# Side-chain replacements in a minibinder against methionyl-tRNA formyltransferase

The site considered here, on methionyl-tRNA formyltransferase from Actinomycetota, mixes nonpolar side chains with charged ones across helices, strands and loops. A binder must shield the nonpolar surface from water while leaving polar groups either solvated or paired. The structures and binding effects described below are all computed, and none of these binders has been made or tested.

Target sequence: MALVVTQPDKPSGRNRRLASPPVKAVAQAQNIPVAQPPTLKDEDFRETIIGLDADVGVVFAYGKLIPQWLLDTPKHGIINVHPSLLPRWRGAAPIQRPIMEGDKVTGVTIMQMVMELDAGDILLQQRLSVEPDDTTGTLAQRLADIAAELVVETLDRIEDGTVERVSQDESGVTYARKITDEDAAIVWKRPAQSILDQVRGLNPKPGAHTIARDILLKVWRVSAAPEIENGEPGIIVHIDPNKGPFVATESTPLLLEEVQPANKKKMSGAEFVRGYRLRVGDRLG

Starting minibinder, 66 residues: MKYLFKYIYAKLFAFLKKFPDAKIIIFFDGSSKGDNGSSGEPDFDDEEISEEELKELIAEQDEKYK

In silico complex, binder last:
Amino acid sequence: MALVVTQPDKPSGRNRRLASPPVKAVAQAQNIPVAQPPTLKDEDFRETIIGLDADVGVVFAYGKLIPQWLLDTPKHGIINVHPSLLPRWRGAAPIQRPIMEGDKVTGVTIMQMVMELDAGDILLQQRLSVEPDDTTGTLAQRLADIAAELVVETLDRIEDGTVERVSQDESGVTYARKITDEDAAIVWKRPAQSILDQVRGLNPKPGAHTIARDILLKVWRVSAAPEIENGEPGIIVHIDPNKGPFVATESTPLLLEEVQPANKKKMSGAEFVRGYRLRVGDRLG
Amino acid sequence: MKYLFKYIYAKLFAFLKKFPDAKIIIFFDGSSKGDNGSSGEPDFDDEEISEEELKELIAEQDEKYK
């Protein structure tokens, strides 16, 4: 028997109707009970959880603090799915930060949940290469595939008593702090690769951004153009009418391949140049 | 792809059929930050998934784990 614990229904969409968390629909389709407590301190919720006499808890993307009584209630505790190679990238943005930092390897960690942020013992872990053209969206899909298999394997090992718990090496701890608007603002006086990694890591959300023609412009895809002569960072140094604008950086120019002006649909860099009449010498940022 | 963590949901629920006697609590919250900040959190996507698409995803996972 299982119980799904998720957030309450909330207003969503343009018509402001109550929308359920997606997991509720999946659980209901499988006749799995759903609890939607307004807080984990709710007394009726606490009585329900204690009465289950649960074997194990599993956390997926759960943003609420889990109190010690709840961590202690399931016979085998609560396990968490963390999409990084812990102890690296504890915290809120473990998919985005590896990409933005230029890491070549990441992974999924299944860990024992404790009160300290992402600090519990490692139960299983699997590495995954970060491909040069990965975005957070594409990488997250591959991480999700691995995570689902690791959860099942971890639960199998807990059930048959073969699970091993390995403490995290404190010397390797780093933190993946929440993505802020400052993280998303492109600073053109940076190496092209750093900006490329920023753009990839913030795709599909929230999008790296700059200013062009006094308009907020999201930048969804860029490519390095070392064959194009650089210039002052932020200046359009070349325009190819079929490819789009090339913007100087601290190292080599970047071609803006896909962009999105505020309140418009995504468009190619070439469409943006034509529609907004960009010229060589224009400054971004 | 709008099915990122929804795909994990489908696989996990197929797993529950493998352990029918296990008593498992599953915590999902795709939007709110908690104080312990565990895991990188996806939003609730602004995308809607139809009940038919969801049933198809569940059925696909059920076939893999029967």

## 1. F28L

The first round replaces an aromatic ring in the binder's strand with a smaller aliphatic side chain. The starting design cannot be placed reliably on the target, so F28 has no assignable partners. F28L is predicted to leave the interaction essentially alone. The placement remains uncertain, and the starting design is kept.

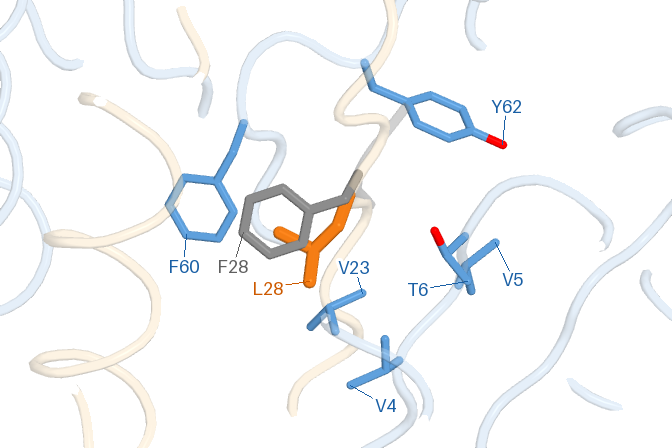
F28L near target V4, V23 and F60, with the old side chain gray, the new one orange and target residues blue. Only one of the repeated predictions is pictured each time, with dashes for its possible hydrogen bonds; a bond that most other predictions lack is treated as absent in the text.

## 2. G34D

G34D puts a carboxylate on a binder loop in place of a flexible glycine, whose contacts are likewise unknown. Once it is introduced, the modelled interaction persists much as before. There is still no dependable arrangement to interpret, and the replacement is dropped.

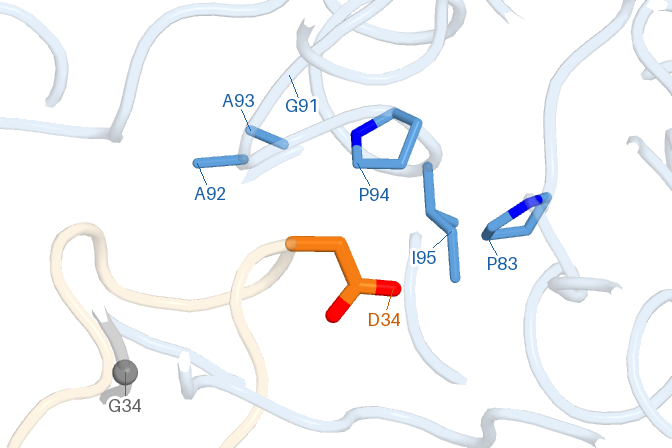
G34D near target P83, A92 and I95, with the old binder laid onto the new pose.

## 3. F15L

F15L exchanges phenylalanine for leucine in the binder's first helix, again at a position without defined partners. The variant's predicted binding far outperforms that of the starting design. The complex now has a defined arrangement, with L15 resting against A148, E149 and V152 of a target helix. Leucine probably fits between the helices where the larger, rigid ring does not. F15L becomes the best design so far.

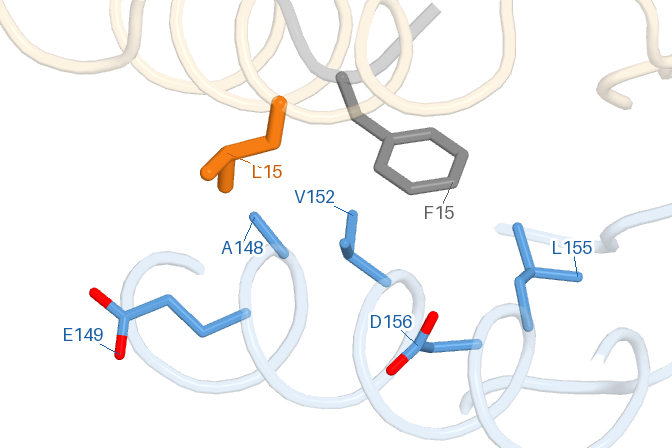
F15L beside target A148, E149 and V152.

## 4. F13M

F13M substitutes a flexible thioether for another ring in the same binder helix. F13 touches a nonpolar cluster of target residues: M1, V4, V23, V26, A27 and I32. When the replacement is modelled, the complex is destabilized. M13 reaches only target V26 and Q30, the binder shifts, and its K11 loses a salt bridge to target E149. The broad ring seems to span this cluster better than a narrow chain, and F13 stays.

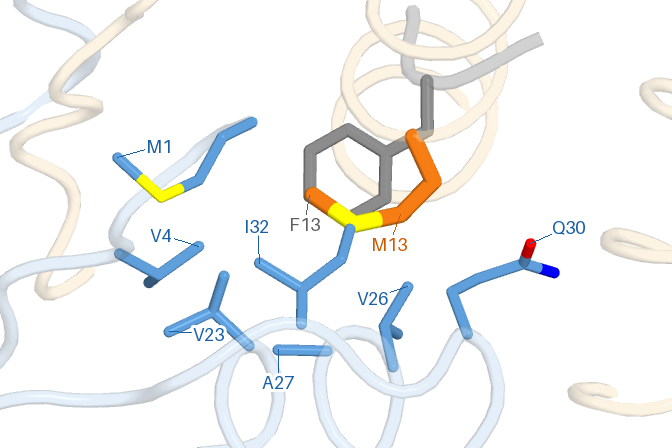
F13M among target V4, V26, Q30 and I32.

## 5. K18H

K18H places a shorter, mostly neutral imidazole at the end of the binder's first helix, where K18 forms a salt bridge with target D156. Against the best design so far, it is predicted to lose heavily on binding. H18 leans on target V152, and the binder moves, gaining backbone hydrogen bonds to target M1 but losing contacts with V26, D145 and E149. These changes do not establish why the penalty is so large. The replacement is not retained.

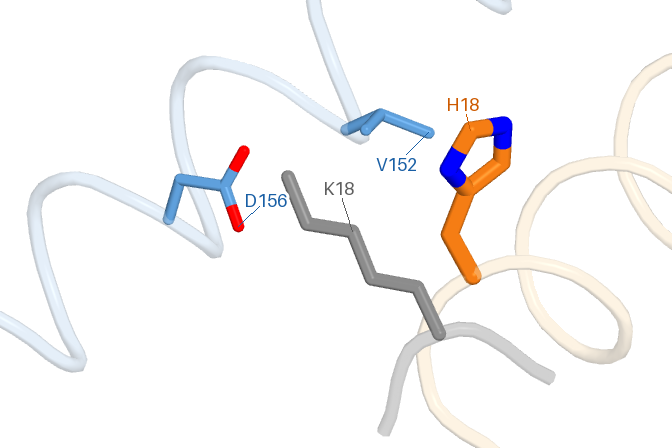
K18H with target V152 and D156.

## 6. F13V

F13V puts a small, β-branched residue in place of the binder ring that touches the cluster around target V4, V26 and I32. Its computed effect is to weaken the interaction severely. V13 makes no lasting target contact, and the binder shifts, bringing its L16 against target I32. As with methionine, poor coverage of the cluster is a plausible cause, and valine is shorter still and less suited to a helix. F13 is kept.

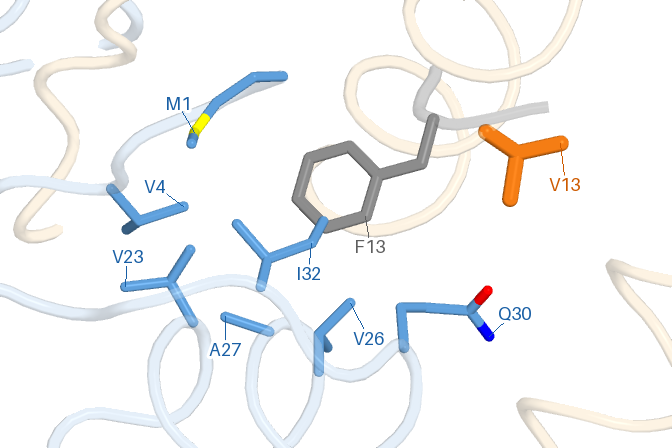
F13V among target V4, V23, V26 and I32.

## 7. L15I

L15I moves a branch point closer to the backbone in the binder residue that meets target A148, E149 and V152. Once it is introduced, the predicted interaction weakens sharply. In the displaced binder, I15 faces target F60, V151 and L155, while binder L4 and I8 lose their respective contacts with target Q141 and A144. Since the isomers have the same size, shape or helix preference probably matters here. L15 remains.

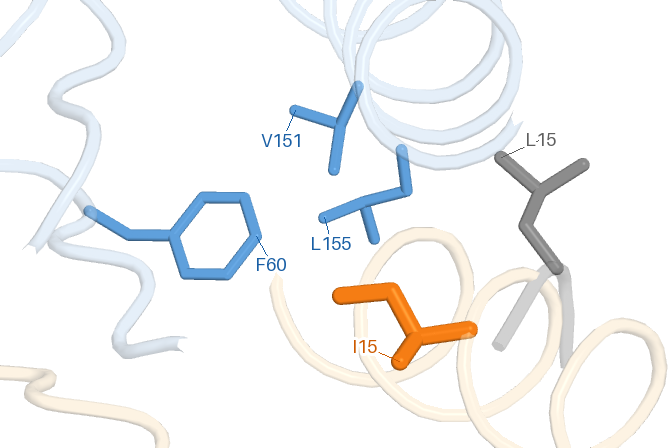
L15I near target F60, V151 and L155, with the old binder laid onto the new pose.

## 8. I8W

I8W introduces a large indole into the binder's first helix, where I8 touches target F60, A144 and D145. The variant's computed binding parallels that of the best design so far. W8 lies against target F60, A144 and A148 and hydrogen-bonds to the A144 backbone, but binder K11 and F28 give up some packing. Gains and losses may cancel, and I8 is retained.

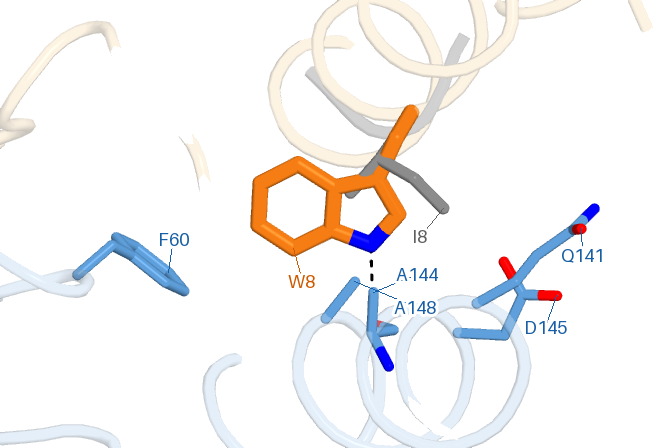
I8W beside target F60, A144 and A148.

## 9. F28G

F28G removes a side chain from the binder's strand. In the best design so far, F28 touches target V4, V23 and F60, while its backbone hydrogen-bonds to target V5 and T6. When the replacement is modelled, the complex is stabilized.

G28 keeps both hydrogen bonds. Elsewhere, binder M1 and F5 reach target Q141 and A61, and binder Y7 hydrogen-bonds to target D145, although a salt bridge to target K205 is among the contacts lost. Removing the ring may relieve crowding and let the helix settle. The earlier F28L, made in a design with no reliable placement, cannot test this idea. F28G is carried forward with F15L.

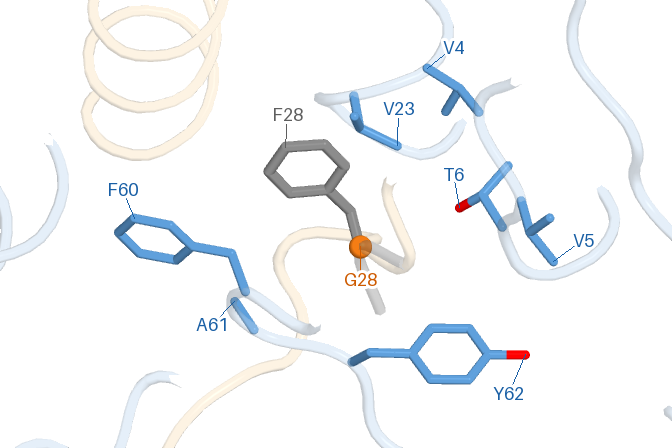
F28G near target V4, V5, T6 and F60.

## 10. I26L

I26L changes the branching of a binder strand residue that touches target M1 and V58 and pairs through its backbone with target L3 and V5. Against the best design so far, it likely ties on predicted binding. L26 preserves these contacts and adds target V4, while binder K17 loses a hydrogen bond to target Q30. The intact backbone pairing may explain the tolerance. I26 stays.

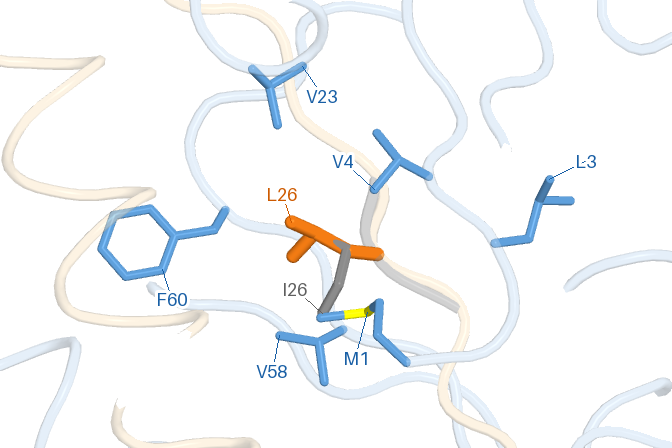
I26L among target M1, L3, V4 and V58.

## 11. K18Y

K18Y replaces the binder lysine that pairs with target D156 by an uncharged aromatic residue. It is predicted to leave the interaction about where it was. Y18 has no persistent target partner, so the salt bridge appears dispensable, at least with G28 present. Loss of charge alone is therefore a doubtful explanation for the histidine result. K18 is kept.

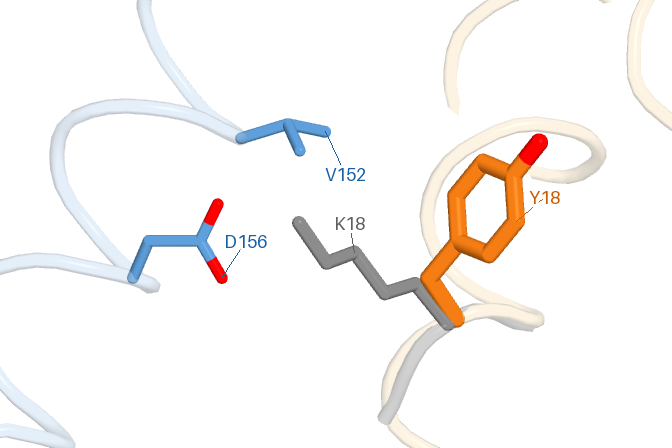
K18Y with target V152 and D156.

## 12. I26T

I26T keeps β-branching but makes the binder side chain beside target M1 and V58 smaller and more polar. Once it is introduced, the modelled interaction persists with little change. T26 loses V58 yet retains M1 and the backbone hydrogen bonds to target L3 and V5. Together with I26L, this suggests that the position contributes mainly through its backbone. The replacement is not adopted.

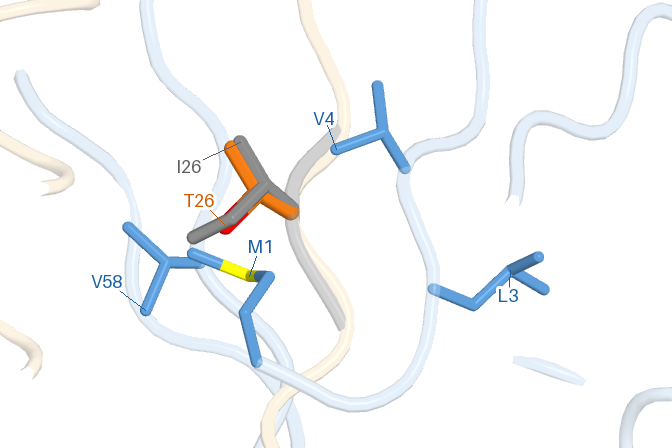
I26T among target M1, L3, V4 and V58.

## 13. L4N

L4N brings a polar amide to the start of the binder's first helix, where L4 rests against target Q141. The variant's expected binding roughly matches that of the best design so far. N4 only grazes Q141, and other contacts are both gained and lost. The leucine contact probably contributes little, and the design stays as it is.

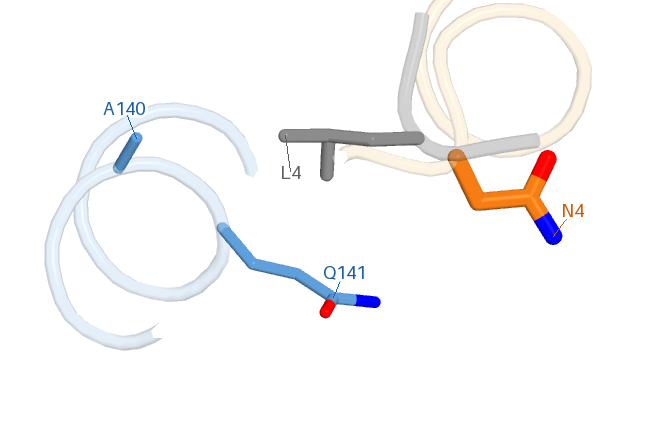
L4N beside target A140 and Q141.

## 14. E41W

E41W exchanges a carboxylate for an indole in a binder loop, where E41 makes only glancing contact with target K10. When it is modelled, the complex is stabilized. W41 nestles among target F60, A61, P83, I95, L143, A144 and A147 and hydrogen-bonds to the backbone of target V81.

Binder S39 and P42 also gain contacts, although binder L12 loses target F60 and some hydrogen bonds elsewhere disappear. Tryptophan plausibly suits this pocket because it buries a broad nonpolar surface while offering its ring NH to a backbone carbonyl. E41W is carried forward.

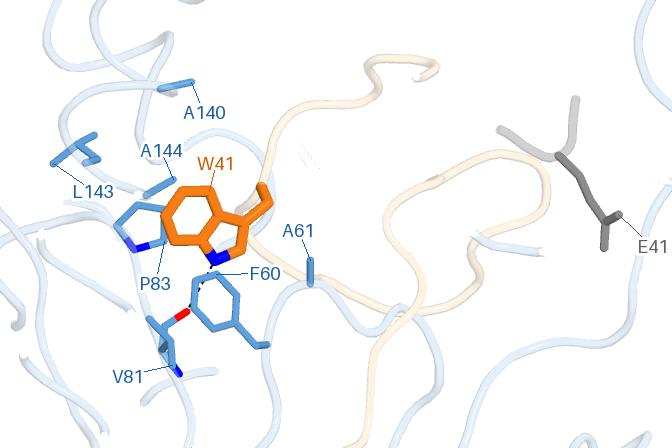
E41W among target F60, V81, P83 and L143, with the old binder laid onto the new pose.

## What the target asks of a binder

The best design overall is F15L/F28G/E41W, which has a confidently modelled interface and far better predicted binding than the start.

Final sequence: MKYLFKYIYAKLFALLKKFPDAKIIIFGDGSSKGDNGSSGWPDFDDEEISEEELKELIAEQDEKYK

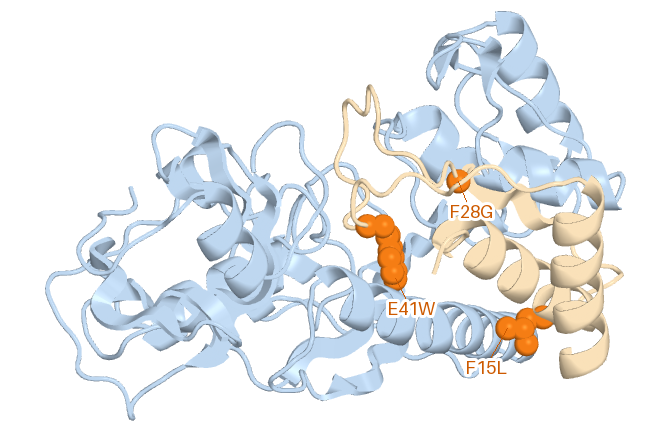
The final complex, with the target pale blue, the binder pale orange and side chains that differ from the start as orange spheres.

The predictions favor an interface carried by a helix, a strand and a loop of the binder. On the helix, they favor leucine at position 15, against target A148, E149 and V152, and phenylalanine at 13, across the cluster around target V4, V26 and I32. The strand pairs with the target backbone, accepting isoleucine, leucine or threonine at 26 and preferring glycine to phenylalanine at 28. In the loop, tryptophan at 41 is favored for the pocket lined by target F60, P83 and L143.

Binder positions 4 and 8 tolerate the replacements tried, without predicted benefit. The predictions disfavor methionine or valine at 13, phenylalanine or isoleucine at 15, and histidine at 18, although tyrosine is tolerated there. Overall, they favor matching each side chain's shape to the space available, which can mean removing a ring at one position and adding one at another.